# Fitting a minibinder to a lipocalin-like protein

A site that mixes oily and charged side chains poses two problems at once. A binder has to cover the hydrophobic surface, and it has to offer partners to the polar groups it takes away from water. The target here, a lipocalin-like domain-containing protein from Cytophagales, presented that mixture, with aromatic and aliphatic residues on its strands and acids and amides nearby.

Target sequence: MKTLRFPLYLALGAAALLSSCKKDKDKDEVKPKTKTELLTDKSWMMTAQTITPGLRTSSGEVVTDLYAQMDACDQDDLLQFAKPDGYTLNEGATKCNPNGPQSYPGTWSFGSNESTLTLKLGNQDPNTYTVQEISDNTMRLTESGTSGGTSYTITYTFSKR

Starting binder, 92 residues: RRRRRRRRRRRRLVRRVMRKVRKRRQRRGAKPDPFAMLIYKLIIFVYKLLEDNDDDDDEIDELLEELEELVESGAPPKDIRAQIIEIIFALQ

Co-folded model of the target and the binder:
């Protein structure tokens, strides 16, 4: 009597476990996006640019916000990435040079275990940035320099558009 | 007197650079650099710093001459910006 209940209970339990495993497997198969997928998903627009340490004015004020110094026609530029390595700089809604093209083609590549991003427009020299973050909504890149023994960092923050 | 003349000379050089950078950006077919926009604003920053600066160190003149050479040779905007930032820190 109890053994006959076991097969039916196991069958129901197996079906439930299979449904639960499929449901749990579907949840467990929600994989994090790769950096390539996050980079290439949509366009990116700059929202911040900061320098550290800040630049001191003659009055002693310290300026860290370089984004506010950009012209509006550059603030609406879009960085666009396609697999496997397509890069497009799109002028966005306004062009600073109205006689120029709307977009400029180039290439992108990751390096150093996706810790660097290299961008190249046309025949220009490539530029390499440190990848601080690429998430669903934020890309943050840095570059550093040294001036007279003083190190500085420029941080670029982008949001998806 | 000598300080005033040096200050005027340095500021004339920076005005020359500002004009060349503006002209370079406005050329037909010029390729953009999304980060290059800071160059003009940062050169203005240098110009304002030089107004109140009486530094007699030849290093400032050397750095300014290098900036002009970078702009004249058509160096990448990133290199021009790095030179400008170096000048700003030297004037601090």
């Amino acid at each position: 009597m109890k053994t006959l209940r076991f097969p039916l209970y196991l069958a129901l339990g197996a079906a439930a476990l299979l449904s639960s495993c499929k449901k749990d497997k579907d949840k467990d198969e929600v994989k994090p996006k790769t950096k390539t997928e996050l980079l290439t998903d949509k366009s990116w627009m700059m929202t911040a640019q900061t320098i550290t340490p800040g630049l001191r004015t003659s009055s002693g004020e310290v300026v860290t916000d370089l984004y506010a110094q950009m012209d509006a026609c550059d603030q609406d530029d879009l960085l666009q990435f396609a697999k496997p390595d397509g890069y497009t700089l799109n002028e966005g809604a306004t062009k600073c040079n109205p006689n120029g093209p709307q977009s400029y083609p180039g290439t992108w590549s990751f390096g150093s275990n996706e810790s660097t991003l290299t961008l190249k427009l046309g025949n220009q020299d490539p530029n390499t940035y440190t990848v601080q973050e690429i998430s669903d909504n934020t890309m943050r890149l840095t570059e550093s320099g040294t001036s007279g023994g003083t190190s500085y960092t420029i941080t670029y923050t982008f949001s998806k558009r | 007197r000598r300080r005033r003349r040096r200050r005027r000379r340095r500021r004339r050089l920076v005005r020359r650079v500002m004009r060349k950078v503006r002209k370079r950006r406005q050329r037909r077919g010029a390729k953009p650099d999304p980060f290059a926009m800071l160059i003009y604003k940062l050169i203005i920053f240098v110009y304002k710093l030089l107004e109140d600066n009486d530094d007699d160190d030849d290093e400032i003149d050397e750095l300014l001459e290098e900036l002009e050479e970078l702009v004249e040779s058509g160096a990448p905007p990133k290199d021009i910006r790095a030179q400008i930032i170096e000048i700003i820190f030297a004037l601090q």

Nothing was measured at the bench: all structures and effects on binding were computed. A script chose the substitutions, and each trial applied them to the running best binder.

## Trial 1: Q26N + R81W

Q26N + R81W came out behind the starting design in the prediction. The binder's Arg81, on helix 4, had formed a salt bridge with target Glu143 and a hydrogen bond to Tyr156. Tryptophan lay against target Tyr152 and Ile154 but replaced neither polar link. That loss probably outweighed the backbone hydrogen bond that Asn26 gained to target Asn97.

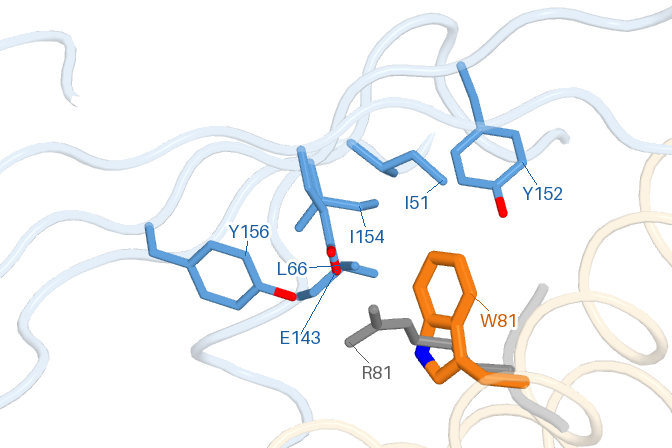
R81W near target Glu143, Tyr152, Ile154 and Tyr156, with the old side chain gray, the new one orange and target residues blue. Each close-up shows one of several predicted models, with close polar atoms joined by dashes; the description keeps to bonds found in a majority of the models.

## Trial 2: K41T + E86L

With K41T + E86L, the prediction was about level, so the starting design stayed. Threonine on helix 2 still met target Gln69, and leucine on helix 4 still met target Ser147. Neither original charge had been in a salt bridge with the target, which may explain the tolerance.

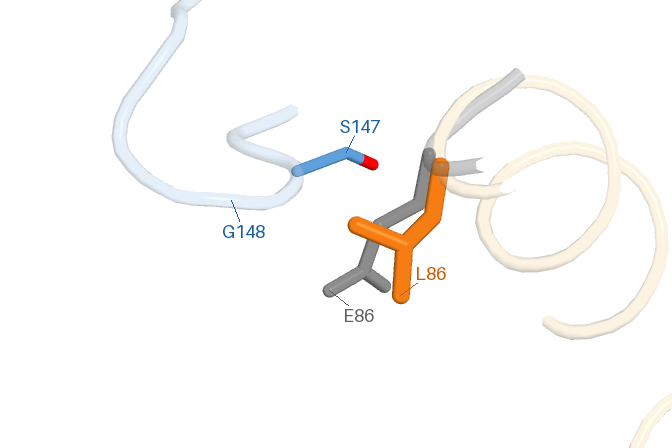
E86L beside target Ser147 and Gly148.

## Trial 3: A30Q + E86K

A30Q + E86K made little predicted difference and was set aside. In the binder's loop, Gln30 reached target Gln124, where alanine had only grazed Tyr104. Lys86 rested on target Ser147 just as glutamate had, suggesting that this contact was indifferent to charge.

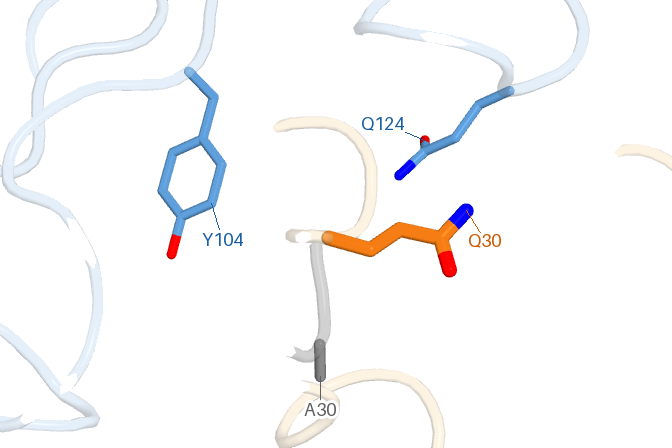
A30Q with target Tyr104 and Gln124.

## Trial 4: L38N + L49F

L38N + L49F came out ahead in the prediction and became the running best. The loop's Leu38 had simply leaned on target Leu66. Asparagine hydrogen-bonded to that residue's backbone and to target Gln49, and also touched Gln69, so a small amide seemed well matched to this polar spot.

On helix 2, Phe49 kept leucine's contacts with target Thr57 and Ser58 and added Arg56, although binder Asp52 let go of Ser58. Either substitution, or both, could have supplied the gain.

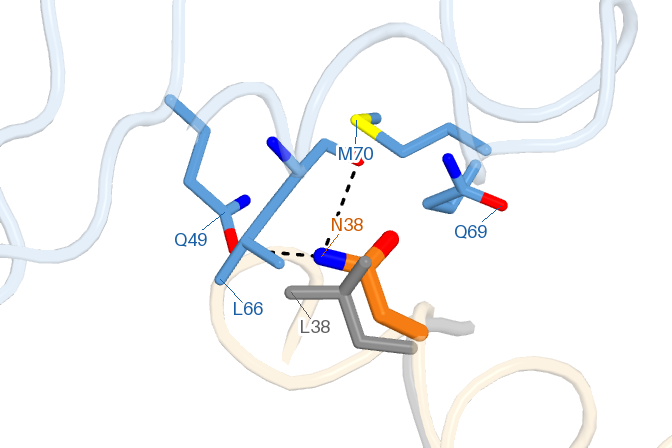
L38N among target Gln49, Leu66, Gln69 and Met70.

## Trial 5: F35L + M37L

The prediction put F35L + M37L behind the running best. The loop's Phe35 had occupied a hydrophobic target pocket formed by Leu79, Leu119, Tyr129, Leu141, Tyr156 and Phe158. The smaller leucine reached only the aromatic members, probably leaving the pocket underfilled. Binder position 37 also traded target Met70 and Asp74 for Leu66, and neighboring Asn38 lost its earlier hydrogen bonds.

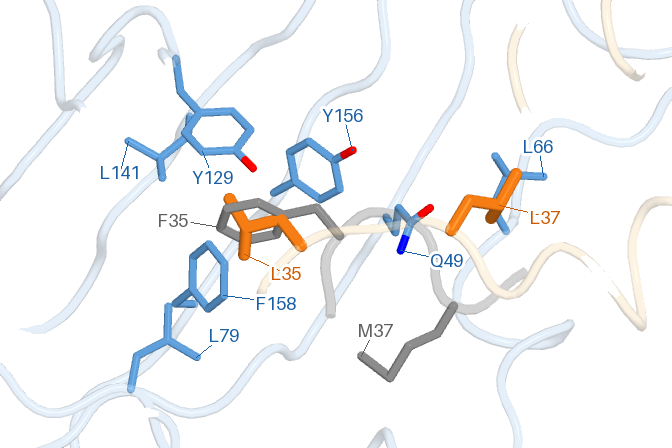
F35L + M37L with target Leu66, Leu79, Tyr129, Tyr156 and Phe158.

## Trial 6: F35W + F45S

F35W + F45S finished behind in the prediction. Tryptophan stayed in the pocket, gaining target Met46 but losing Leu119 and Leu141. On helix 2, serine gave up Phe45's contacts with target Thr57 and Val63. A poorer pocket fit and the loss of nonpolar cover were both plausible causes.

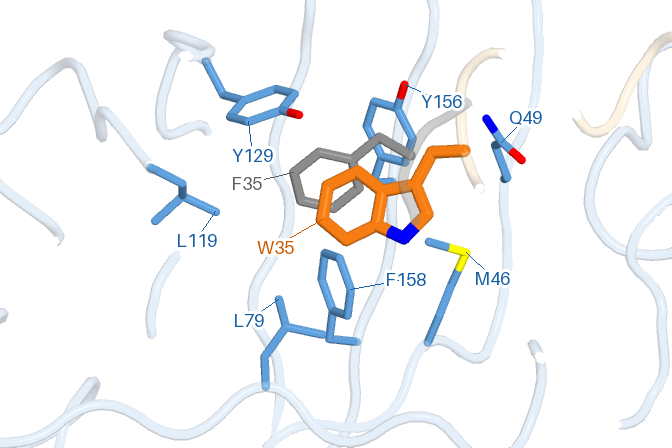
F35W amid target Met46, Leu79, Leu119, Tyr129 and Phe158.

## Trial 7: R25Y + R28T + P32G + F89Y

R25Y + R28T + P32G + F89Y fell far behind in the prediction. Arg25, on binder helix 1, had formed salt bridges with target Asp71 and Asp74, whereas tyrosine found no lasting partner. The binder's Arg28 and Pro32 had made only light contact, though glycine may have loosened their loop. Tyr89 added a hydrogen bond to the backbone of target Pro53, which did not rescue the combination.

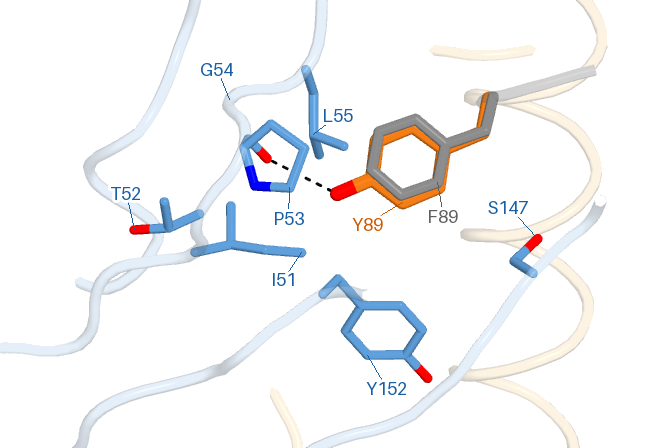
F89Y near target Pro53, Leu55 and Tyr152.

## Trial 8: R25E + R28A

R25E + R28A came out far behind in the prediction. Neither new residue held on to the target, and the binder's backbone hydrogen bonds to target Asn97 disappeared. Glutamate put a negative charge where arginine had paired with target Asp71 and Asp74, so repulsion probably compounded the lost salt bridges.

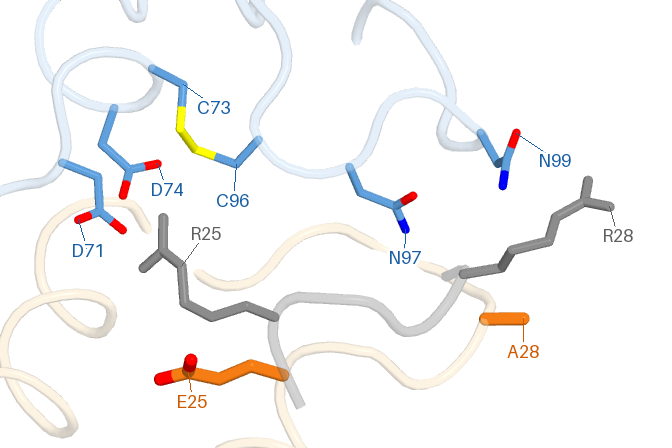
R25E + R28A with target Asp71, Asp74, Asn97 and Asn99.

## Trial 9: D33E + K78N + F89Y + Q92E

The prediction left D33E + K78N + F89Y + Q92E far behind, and the variant could not be placed reliably. Previously, Asp33 had hydrogen-bonded to target Asn127, Lys78 had paired with target Glu143, and Gln92 had bonded to the backbone of target Arg56. Phe89 had covered the patch around target Leu55. Without a dependable structure, the cause remained open.

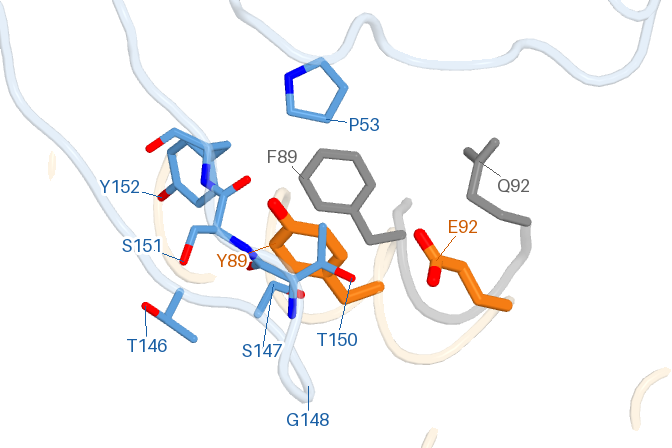
F89Y + Q92E, with the variant laid onto the earlier design's pose, near target Pro53, Ser147 and Tyr152.

## Trial 10: Q26E + A30L + K78E + Q92M

Q26E + A30L + K78E + Q92M landed far behind in the prediction, with its position on the target uncertain. Glu78 reversed the charge that had complemented target Glu143, and Met92 lacked the amide that had bonded to target Arg56. Both were reasonable suspects, but neither could be separated from the substitutions at 26 and 30.

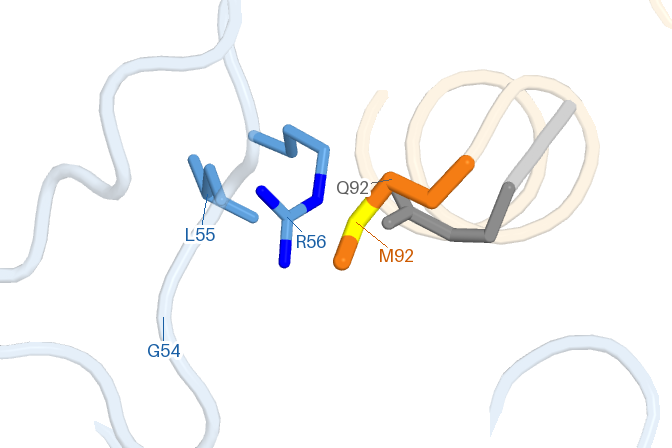
Q92M with target Gly54, Leu55 and Arg56.

## Trial 11: D33R + F45W + K48L + F49I

D33R + F45W + K48L + F49I ended up behind in the prediction. Arg33 gained a salt bridge with target Asp74, and Trp45 spread across target Leu55, Val63 and Gln69. However, Ile49 kept only Ser58 of the target stretch that phenylalanine had covered, and hydrogen bonds to target Asn97 and Asn127 were lost. Position 48 stayed marginal. The new contacts apparently did not repay those losses.

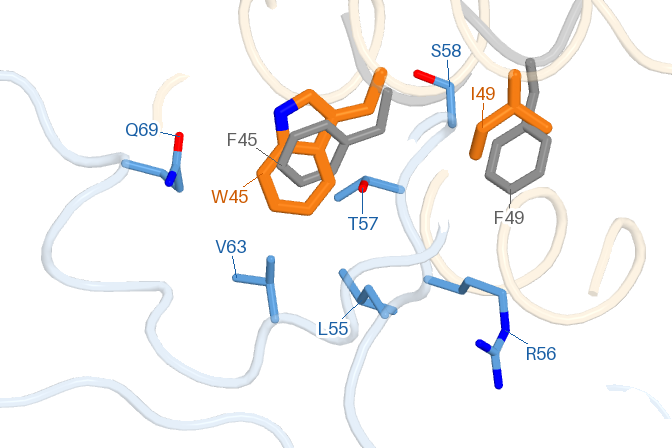
F45W + F49I along target Leu55 to Ser58, Val63 and Gln69.

## Trial 12: R27D + L42R + F49L + F89V

For R27D + L42R + F49L + F89V, the predicted result was far behind, and no trustworthy arrangement emerged. The set reversed a charge beside target Asn97, introduced one near target Leu55 and Leu66, and removed the rings lying on target Thr57 and Pro53. Any of these could have hurt.

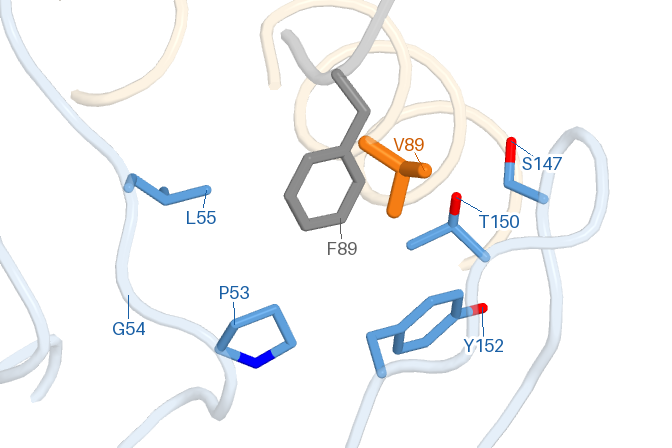
F89V beside target Pro53, Leu55, Thr150 and Tyr152.

## Trial 13: A30L + K31H + I44K + N53S

A30L + K31H + I44K + N53S moved ahead in the prediction, and all four were carried forward. The contacts did not readily explain why. His31 surrendered lysine's salt bridges with target Asp77 and Glu91 and, like Leu30, merely brushed target Gln124. Binder positions 44 and 53 had no persistent partner before or after. The binder's Asp52 regained its hydrogen bond to target Ser58, hinting at an indirect effect.

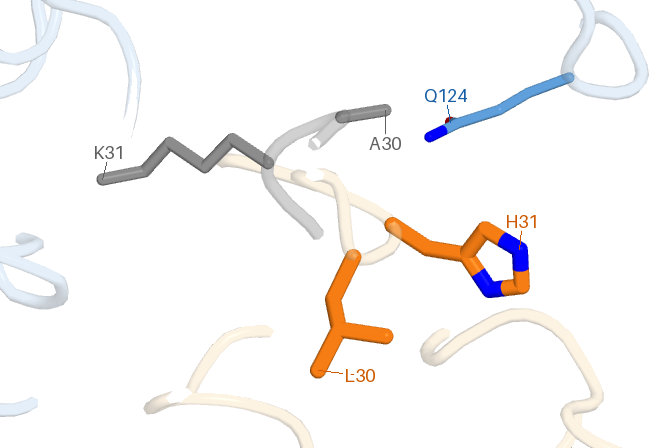
K31H + A30L near target Gln124, with the old binder laid onto the new pose.

## Trial 14: R28K + K48R

R28K + K48R dropped far behind the new running best in the prediction, despite preserving both charges. The loop's Arg28 had by now been hydrogen-bonding to the backbone of target Asn99, and lysine lost that contact, perhaps for want of arginine's reach and broad guanidinium group. Arg48 remained peripheral, while the binder's Asp52 and Gln92 lost their hydrogen bonds to the target.

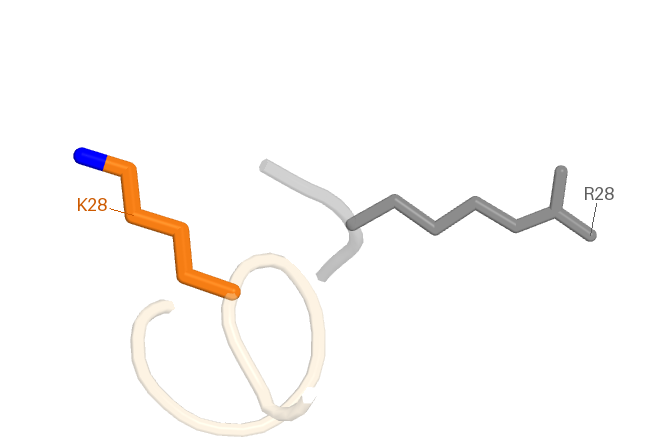
R28K, with the old binder laid onto the new pose and no target residue near enough to draw.

## Trial 15: F45I + K48I + E86R + I88F

F45I + K48I + E86R + I88F roughly tied in the prediction and was not kept. Ile45 made lighter contact than phenylalanine, possibly offset by binder Leu42 settling against target Leu66. Ile48 still skimmed target Ser58, while Arg86 and Phe88 retained target Ser147 and Leu55, respectively.

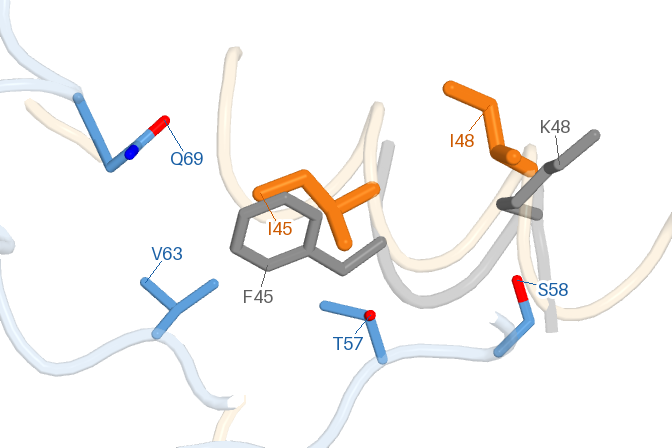
F45I + K48I with target Thr57, Ser58, Val63 and Gln69.

## Trial 16: R25P + F35L + K41S + E86N

The prediction placed R25P + F35L + K41S + E86N far behind, and the binder shifted on the target. Proline abolished the salt bridges from position 25 and may have disturbed helix 1. Leu35 lost target Leu79 and Leu119, Ser41 reduced a salt bridge with target Asp71 to a hydrogen bond, and Asn86 bonded to target Ser147. Losses at both the acidic patch and the pocket probably added up.

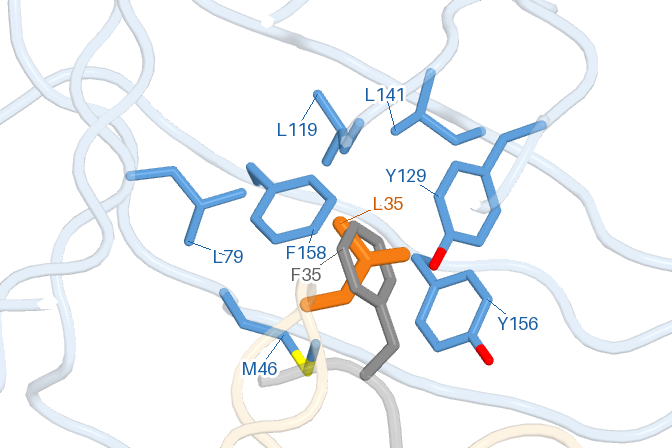
F35L among target Leu79, Leu119, Tyr129, Leu141 and Phe158.

## Trial 17: N38E + F49L

N38E + F49L came out far behind in the prediction. Glu38 lost asparagine's hydrogen bonds to target Gln49 and the Leu66 backbone, plausibly because it is longer and its carboxylate cannot donate hydrogen bonds. Leu49 still touched target Thr57 and Ser58, so position 38 was the likelier cause, though it was not tested alone.

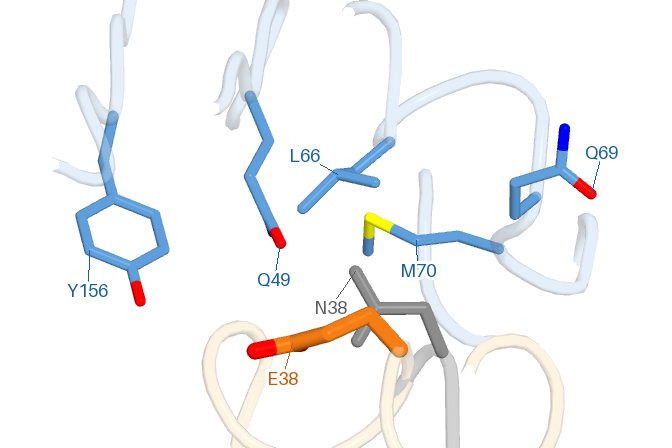
N38E with target Gln49, Leu66, Gln69 and Met70.

## The final design: A30L + K31H + L38N + I44K + L49F + N53S

The overall best was the design from trial 13, which included the substitutions from trial 4. It came out far ahead of the start in the prediction, with a confidently modelled interface.

Final sequence: RRRRRRRRRRRRLVRRVMRKVRKRRQRRGLHPDPFAMNIYKLIKFVYKFLEDSDDDDDEIDELLEELEELVESGAPPKDIRAQIIEIIFALQ

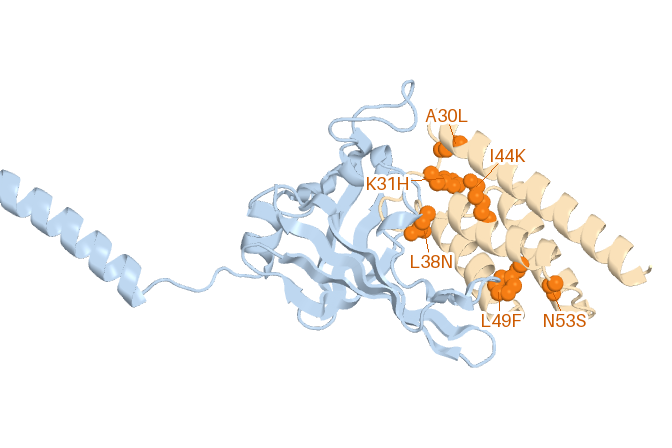
The final complex, with the target pale blue, the binder pale orange and side chains that differ from the start as orange spheres.

## What this target wants from a binder

Because substitutions always came in groups, preferences at single positions are inferences. In the binder's loop, the predictions favored phenylalanine at 35 to fill the hydrophobic pocket and asparagine at 38 to bond with target Gln49 and Leu66. They also favored arginine at 25 against target Asp71 and Asp74, arginine at 28 by target Asn99, and Lys78 and Arg81 facing target Glu143. Along the target's Pro53 to Ser58 stretch, the best design laid the rings of Phe49 and Phe89, with hydrogen bonds from Asp52 and Gln92.

Binder position 86 accepted varied chemistry, and 45 and 88 tolerated a hydrophobic swap. The predictions disfavored designs that resized Phe35, put acids at 25, 38 or 78, or replaced the arginines at 25, 28 or 81, even when the charge at 28 was preserved.